Student: How does an antibody grip a surface that mixes acids, bases and exposed greasy side chains? That is the problem posed by this leucine-rich repeat from a flowering plant.

Target: MLGSSSERDLMWNNITGSIPTEIGNIASLELLLLNGNQFSGSLPDEIGLLTKLKRLQVDENQLSGPIPISFANLTSVRHLHLNNNSFSGQIPSELSKLPNILHLLLDNNNFTGYLPPEFSNISSLRILYVPLIISNNFILYFWKL

Starting antibody Fv: VH: QVQLVQSGAEVKKPGSSVKVSCKASGGSYRYYVISWVRQAPGQGLEWMGWILLTDGITNYAQKFQGRVIITADESSNTAYMELNSLKSEDTAVYYCAKINLLWLLTPYPSPERFRLIWGQGTMVTVSS VL: DIVLTQTPLSLPVSLGDQASISCRSSQSLNYDDDYSFLHWYLQKPGQSPKLLIYKASNRASGVPDRFSGSGSGTDFTLKISRVEAEDLGVYFCSQLNDLPIWTFGAGTKLELK

Predicted starting complex, target first:
């Protein structure tokens, strides 16, 4: 169970289990840094309630399932680091609506389908890193500004 | 620990080319760029460009655009910097550096294996 | 283009002195609210540069606590609380952004009086 500060920094530990849905109750949360652990299960939809969240880093875990569509509600987010997990399904096109997104790291997962064409319209985006293996030979690239 | 080992010193004539290698040992390479920086004798540091080892994407400093070619051999974890049409002012020590993008993009300290690391340098002398 | 201006360019000291080195950027280095893209290196004669301070204020692994970095936006400072012989050399500030494009200051030579 996490505390009530604006930051949750648990990077590079040996933490296991799932991310609790109660994380969505911490409305003041700006930084959620869980990368480099052994978290499993799916991302809770309730993360989408965190409208002050600027940085979500869950990379390098054992997370699975789809990216919740509710992540389109993360209006303050600049960093989504979801790489090196077992995420699956179609990358939601709704992420193209994120007004402040700078860095979107999605590679080394089990996504299927297509890279949403709407991602070409994300004017704030500086770095997009996607897996080569999504459907038909997605191209890994940086977004130059 | 993690090290970058560069090829040995070279003496070149004006108008020729030089190709310096930089071999990385250990670690994951998905988020590493190899960046090249040179230092003329008694001078400051000058960025030349970088390569992302896993897919060969490059970015060149404007000053070197058209003269520098940075390549990589992912199977040997080696990057190469080739500088063409050498002039005497290209006499310098050429460094590679390993930069982990995840370390760069993360606000807090990260494990030792993500640390920014410099190669030992390669002296290239251009003389007639 | 970002320009980094270091002062002083030469800093003569006696061992045990406090030393302070300034780096000023032509543009704010805080475009990402989480940190500044400003880093400090020490280069000893005949050696490659070594990272001392990253993201304005974080000491790299193995760097003694007598080194400290501060500042944000355009104005940054490196301090050495008590200079030791092993600290002599050239100090560079640099900007390394998320693309990653690298820019260097001209250097400050820390040397004995």
């Amino acid at each position: 169970m996490l505390g009530s500060s604006s930051e949750r920094d648990l990077m590079w530990n040996n933490i296991t289990g799932s991310i609790p849905t109660e994380i969505g109750n911490i409305a003041s949360l700006e930084l959620l840094l869980l990368n480099g652990n052994q978290f499993s299960g799916s991302l809770p939809d309730e993360i989408g309630l965190l409208t002050k969240l600027k940085r979500l880093q869950v990379d390098e875990n054992q997370l699975s399932g789809p990216i919740p569509i509710s992540f389109a509600n993360l209006t303050s987010v600049r960093h989504l680091h979801l790489n090196n997990n077992s995420f699956s399904g179609q990358i939601p096109s709704e992420l193209s609506k994120l007004p402040n997104i700078l860095h979107l790291l999605l590679d080394n997962n089990n996504f299927t389908g297509y890279l949403p064409p709407e991602f070409s319209n994300i004017s704030s985006l500086r770095i997009l890193y996607v897996p080569l293996i999504i459907s038909n030979n997605f191209i890994l690239y940086f977004w130059k500004l | 620990q993690v090290q970058l080992v560069q090829s040995g010193a070279e003496v070149k004539k004006p108008g020729s080319s030089v190709k310096v290698s930089c071999k990385a040992s250990g670690g994951s390479y998905r988020y590493y760029v190899i960046s090249w920086v040179r230092q003329a004798p008694g001078q400051g540091l000058e960025w030349m460009g970088w390569i992302l080892l896993t897919d060969g994407i490059t970015n060149y400093a404007q000053k070197f655009q058209g003269r520098v070619i940075i390549t990589a051999d992912e199977s040997s974890n080696t990057a190469y910097m080739e500088l063409n049409s050498l002039k005497s002012e290209d006499t310098a020590v050429y460094y590679c550096a390993k930069i982990n993008l995840l370390w760069l993009l993360t606000p807090y300290p990260s494990p030792e294996r993500f640390r920014l690391i410099w190669g030992q340098g390669t002296m290239v002398t251009v003389s007639s | 283009d970002i320009v980094l201006t270091q002062t002083p360019l030469s800093l003569p000291v006696s061992l045990g002195d406090q030393a302070s080195i300034s780096c000023r950027s032509s543009q704010s280095l805080n475009y990402d609210d989480d940190y500044s893209f400003l880093h400090w290196y020490l280069q000893k004669p005949g050696q490659s540069p070594k990272l001392l301070i990253y993201k304005a204020s974080n000491r790299a692994s193995g760097v003694p606590d007598r080194f400290s970095g501060s500042g944000s936006g355009t104005d940054f400072t490196l301090k050495i609380s008590r200079v030791e012989a092993e600290d002599l050399g050239v100090y560079f500030c640099s900007q390394l952004n998320d693309l990653p494009i690298w820019t260097f200051g001209a250097g400050t030579k820390l040397e004995l009086k």

Tutor: By matching each patch's chemistry. Every structure here, and every gain, loss or tie, is a computed estimate rather than a measurement. Numbering runs sequentially along each chain, and each design is made from and compared with the running best.

Student: Heavy-chain R113, in CDR-H3, grazes target W12. Will binding weaken with R to H at position 113?

Tutor: Yes, it is predicted to weaken, and no reliable pose emerges. Histidine may lack the reach or charge needed here.

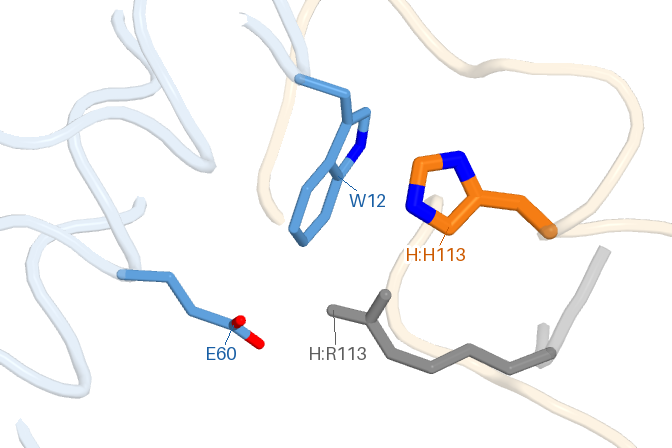
Heavy-chain R to H at position 113, overlaid on the earlier pose near target W12 and E60, with the old side chain gray, the new orange and the target blue. These views use one predicted model apiece and draw its polar contacts as dashes; the text follows the consensus of the predictions, so the two can differ.

Student: Heavy-chain L102 skims target D59, E60 and H81, while Y108 hydrogen-bonds to E7 and rests against M11, L31 and L33. I can only afford improvements. Does L to F at position 102 with Y to D at position 108 qualify?

Tutor: It doesn't; predicted binding falls sharply, with no dependable pose. Target E7 and D9 could repel aspartate, though either mutation may be responsible.

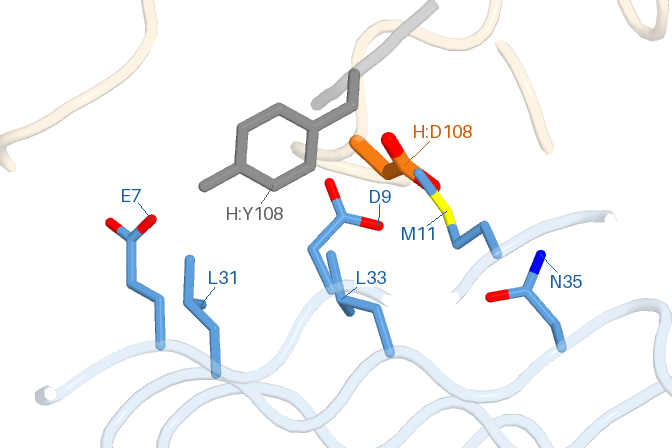
Heavy-chain Y to D at position 108, overlaid on the earlier pose near target E7, D9 and M11.

Student: Heavy-chain S110 brushes target W12, and P111 leans on it. Is S to F at position 110 with P to A at position 111 predicted to bind more strongly?

Tutor: No, it appears far weaker, and its placement is uncertain. Added bulk or lost proline rigidity might disturb the loop.

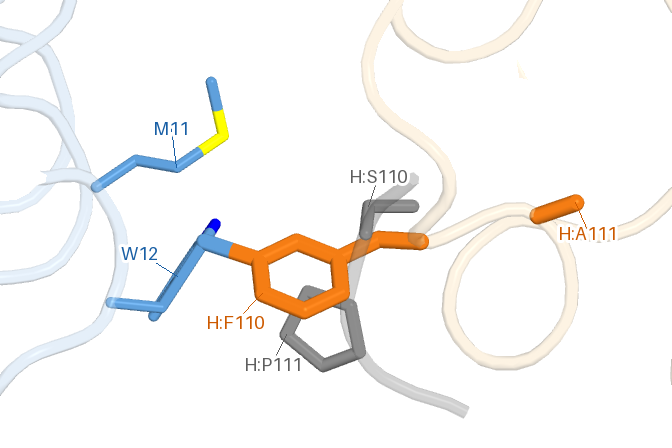
Heavy-chain S to F at position 110 and P to A at position 111, beside target M11 and W12.

Student: Heavy-chain T54, in CDR-H2, grazes target Y129, and Y108 still bonds to E7. What would you anticipate from T to Q at position 54 with Y to R at position 108?

Tutor: A predicted improvement, making this the running best. R108 forms a salt bridge with target E7 and keeps M11 contact, while Q54 brushes D107 and Y141. Heavy-chain R30 and Y31 gain hydrogen bonds to target N108. Charge pairing plausibly helps, but the mutations share the credit.

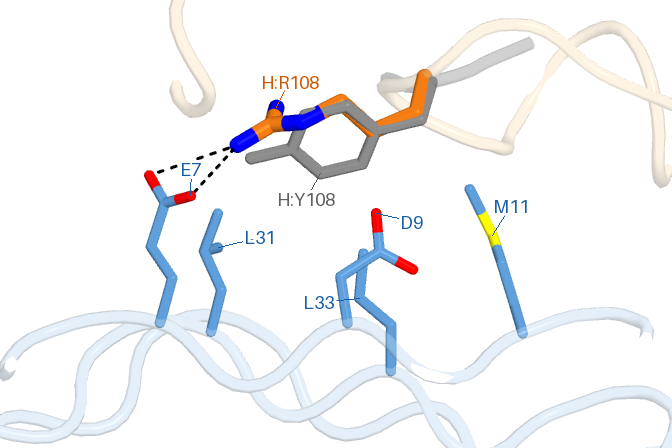
Heavy-chain Y to R at position 108, near target E7, D9 and M11.

Student: Heavy-chain I57 sits against target Y141, and L102 skims D59, E60 and N83. Do I to T at position 57 and L to F at position 102 loosen binding?

Tutor: Yes, greatly, in the prediction, leaving no trustworthy pose. Both designs with F102 fare badly, suggesting crowding, but neither tests it alone.

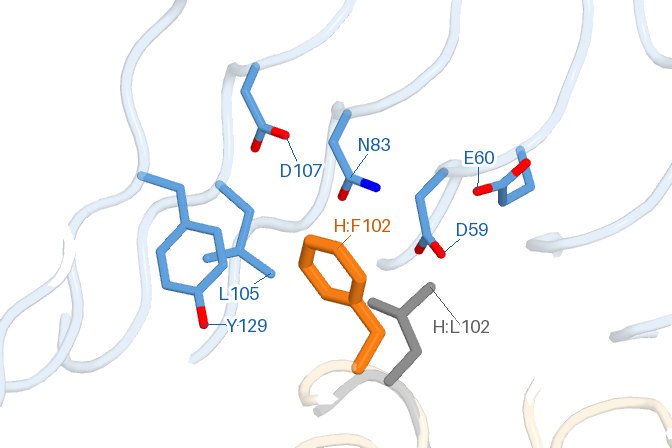
Heavy-chain L to F at position 102, near target D59, E60 and N83.

Student: Light-chain P100, in CDR-L3, makes no lasting target contact. Does P to G at position 100 earn a place in my budget?

Tutor: It does; predicted binding rises, and we keep it. Glycine makes no lasting contact either, so removing proline may let the loops resettle. Heavy-chain L52 now meets target Y129 and light-chain L99 meets I127, while heavy-chain R108 leaves M11 and P111 leaves W12.

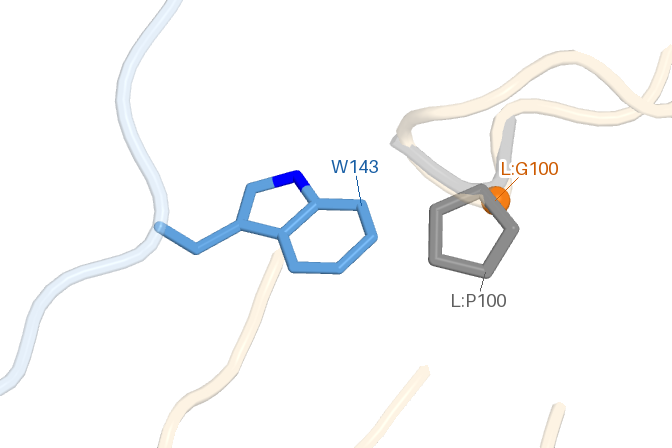
Light-chain P to G at position 100, with target W143.

Student: Neither heavy-chain W103 nor light-chain G100 steadily touches the target. Is binding predicted to strengthen with W to N at position 103 and G to L at position 100?

Tutor: Yes, it appears stronger, and both carry forward. N103 grazes target W12, L100 still lacks steady contact, and heavy-chain T106 gains a hydrogen bond to target Q57. The benefit may be indirect, and neither mutation is isolated.

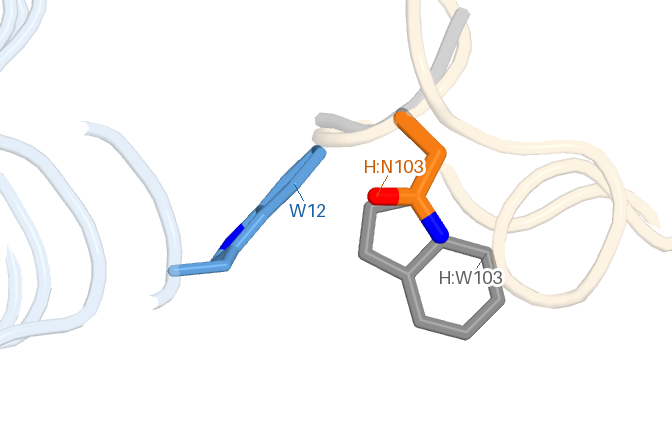
Heavy-chain W to N at position 103, near target W12.

Student: Light-chain D98 hydrogen-bonds to target H103 and forms a salt bridge with R126. What do you expect from D to T at position 98?

Tutor: A steep predicted decline, without a credible pose. Neutral threonine cannot replace that salt bridge, which probably anchors the loop.

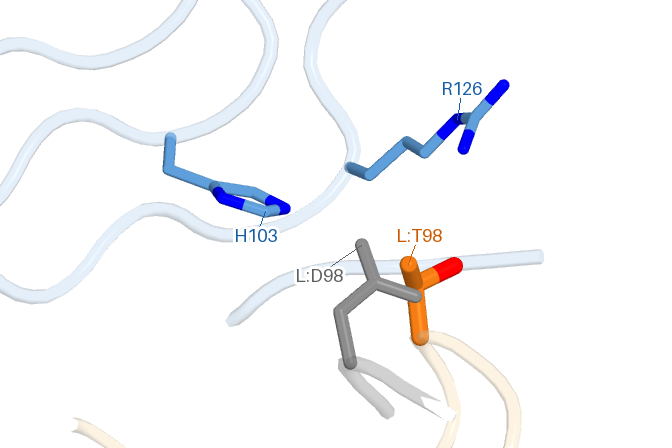
Light-chain D to T at position 98, beside target H103 and R126.

Student: Heavy-chain R113 now lies against target W12. Is the grip looser after R to Q at position 113?

Tutor: Yes, looser as modelled, although glutamine keeps that contact and heavy-chain Y31 settles against target N84. With histidine also losing, arginine's charge may matter, perhaps through attraction to the tryptophan ring.

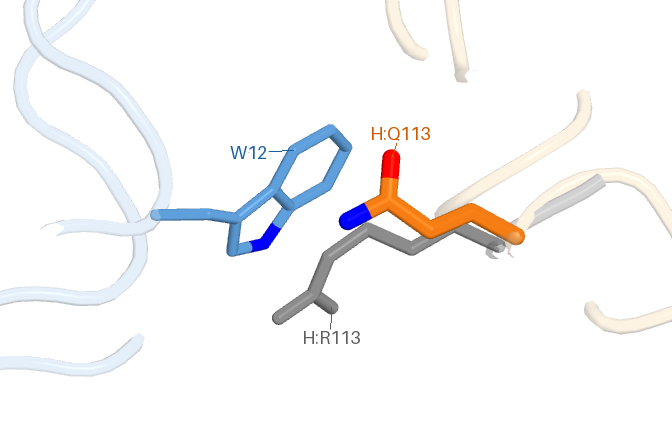
Heavy-chain R to Q at position 113, beside target W12.

Student: Heavy-chain P109 also rests on target W12. Is P to V at position 109 worth paying for?

Tutor: Yes, predicted binding goes up, giving a new running best. Valine keeps the contact, while heavy-chain T106 loses its own with W12. The contacts don't explain the gain; a freer backbone might.

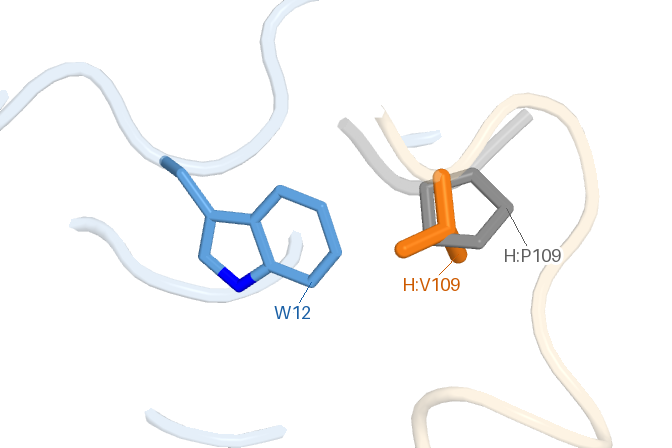
Heavy-chain P to V at position 109, beside target W12.

Student: Light-chain Y31, in CDR-L1, lies against target R126. Does Y to N at position 31 bind more strongly?

Tutor: No, the prediction is comparable, so tyrosine stays. Asparagine skims target R55 and H79, and the salt bridge to R78 passes from light-chain D33 to D32. The ring seems dispensable.

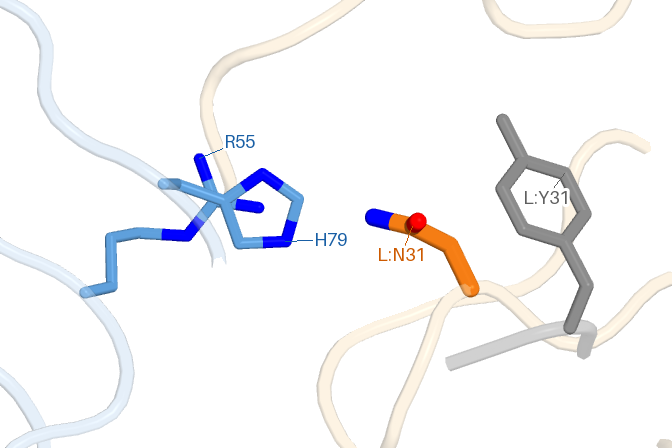
Light-chain Y to N at position 31, with the old binder overlaid on the new pose near target R55 and H79.

Student: Heavy-chain R108 now forms salt bridges with target E7 and D9. What would you anticipate from R to V at position 108?

Tutor: A predicted decline. Valine merely brushes target D9 and M11. This single mutation supports the idea that the acidic patch prefers a long, positive partner.

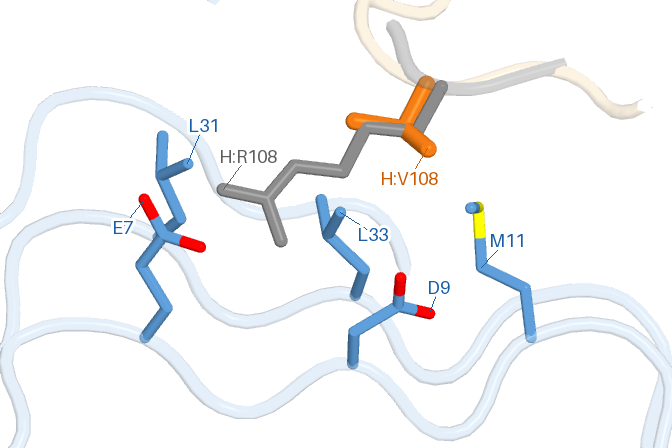
Heavy-chain R to V at position 108, near target E7, D9 and M11.

Student: Heavy-chain R30, in CDR-H1, now only grazes target N84. Will R to T at position 30 weaken binding?

Tutor: No, computed binding is about equal, and arginine stays. Threonine makes no lasting contact. Heavy-chain Y31 loses its bond to target N84 and light-chain D33 its bridge to R78, apparently at little cost.

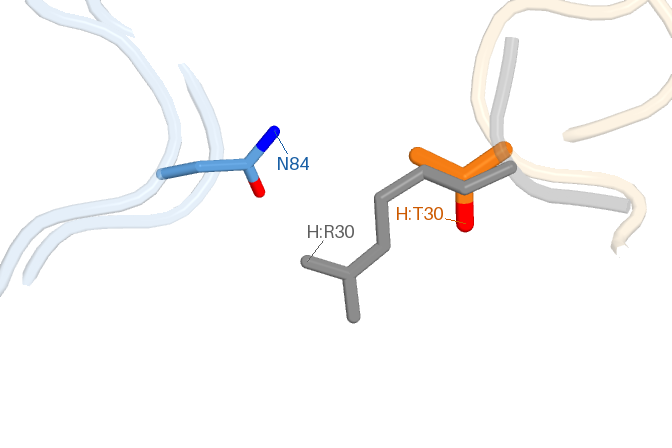
Heavy-chain R to T at position 30, near target N84.

Student: Heavy-chain L101 currently has no steady target contact. Does L to T at position 101 make my budget?

Tutor: It doesn't; predicted binding drops sharply. Threonine brushes target Y129, but heavy-chain Q54 loses its bond to Y129, heavy-chain R108 its bridge to D9, and light-chain D33 its bridge to K54. Such scattered losses suggest leucine supports the loop's shape.

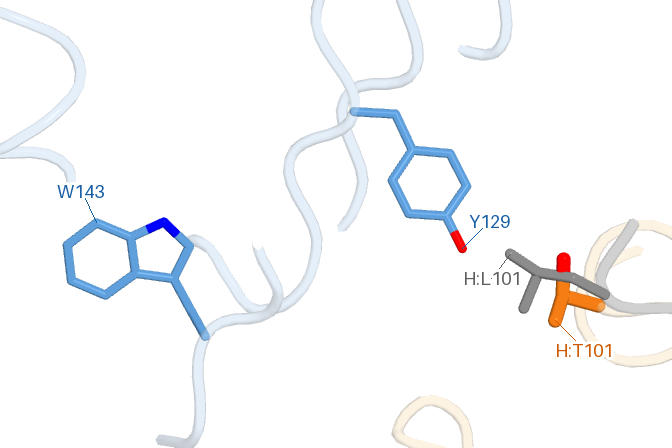
Heavy-chain L to T at position 101, near target Y129 and W143.

Student: Light-chain D32 touches and hydrogen-bonds to target H79. Is D to N at position 32 predicted to bind better?

Tutor: No, it appears comparable, so aspartate remains. Asparagine keeps the touch without the hydrogen bond, suggesting that neither bond nor charge is essential here.

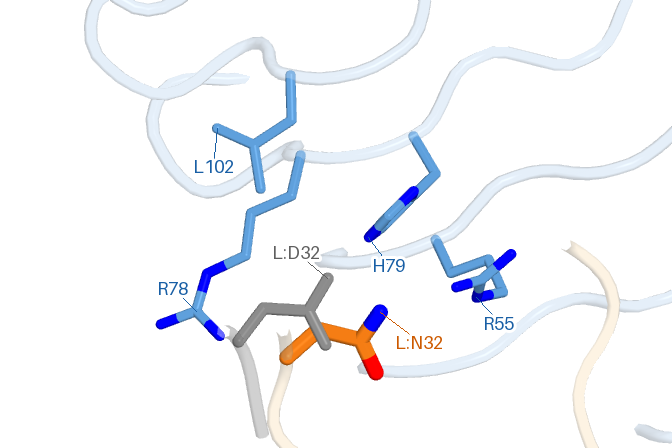
Light-chain D to N at position 32, near target R55, R78 and H79.

Student: Heavy-chain L105 lies against target I127, and its backbone hydrogen-bonds to R55. What do you expect from L to G at position 105?

Tutor: A large predicted loss, with no convincing pose. Glycine removes the greasy side chain and may leave the backbone too mobile to hold that bond.

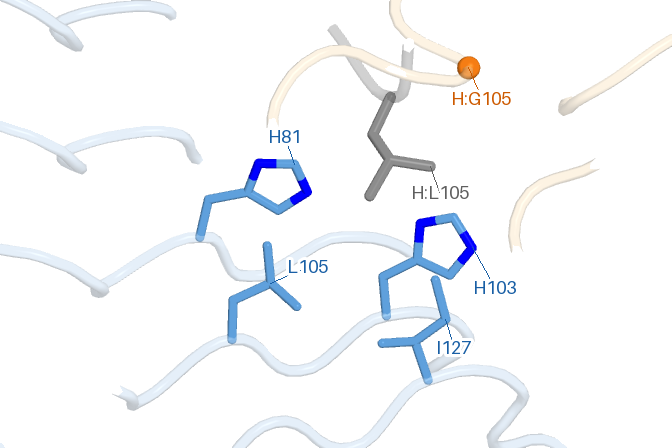
Heavy-chain L to G at position 105, overlaid on the earlier pose near target H81, H103 and I127.

Student: Which design is best overall?

Tutor: The one carrying heavy-chain Q54, N103, R108 and V109 with light-chain L100. It is predicted to bind far better than the start, with a confidently modelled interface.

Final design: VH: QVQLVQSGAEVKKPGSSVKVSCKASGGSYRYYVISWVRQAPGQGLEWMGWILLQDGITNYAQKFQGRVIITADESSNTAYMELNSLKSEDTAVYYCAKINLLNLLTPRVSPERFRLIWGQGTMVTVSS VL: DIVLTQTPLSLPVSLGDQASISCRSSQSLNYDDDYSFLHWYLQKPGQSPKLLIYKASNRASGVPDRFSGSGSGTDFTLKISRVEAEDLGVYFCSQLNDLLIWTFGAGTKLELK

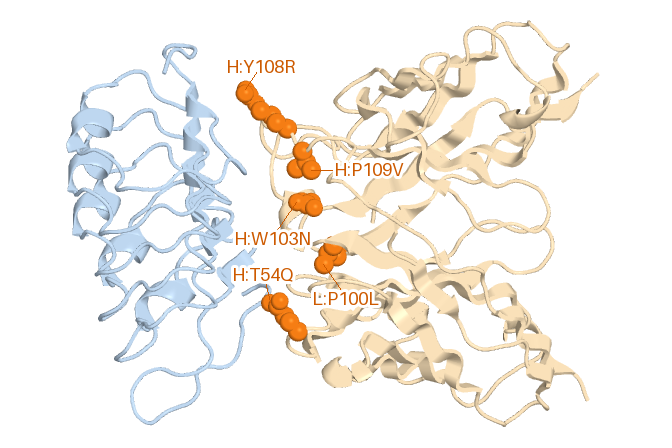
The final complex, target pale blue and binder pale orange, with changed side chains as orange spheres.

Student: So what does this target want?

Tutor: The predictions favor opposite charges at its charged patches: arginine at heavy-chain 108 for target E7 and D9, and aspartate at light-chain 98 for H103 and R126. Light-chain D33 and D34 also meet target K54, R78 and R55, though neither is tested by mutation.

They favor leucine at heavy-chain 105 against target I127, valine at 109 and arginine at 113 against W12, and leucine at 101, probably as loop support. Heavy-chain Y31 supplies hydrogen bonds around target N83 and D107, also untested. Heavy-chain 30 and light-chain 31 and 32 tolerate the polar replacements tried.

Avoid neutralizing the key charges, shrinking those leucines, or restoring proline at heavy-chain 109 or light-chain 100. Heavy-chain T57, F102, D108, F110 and A111 also deserve caution, though each fares badly only as part of a pair.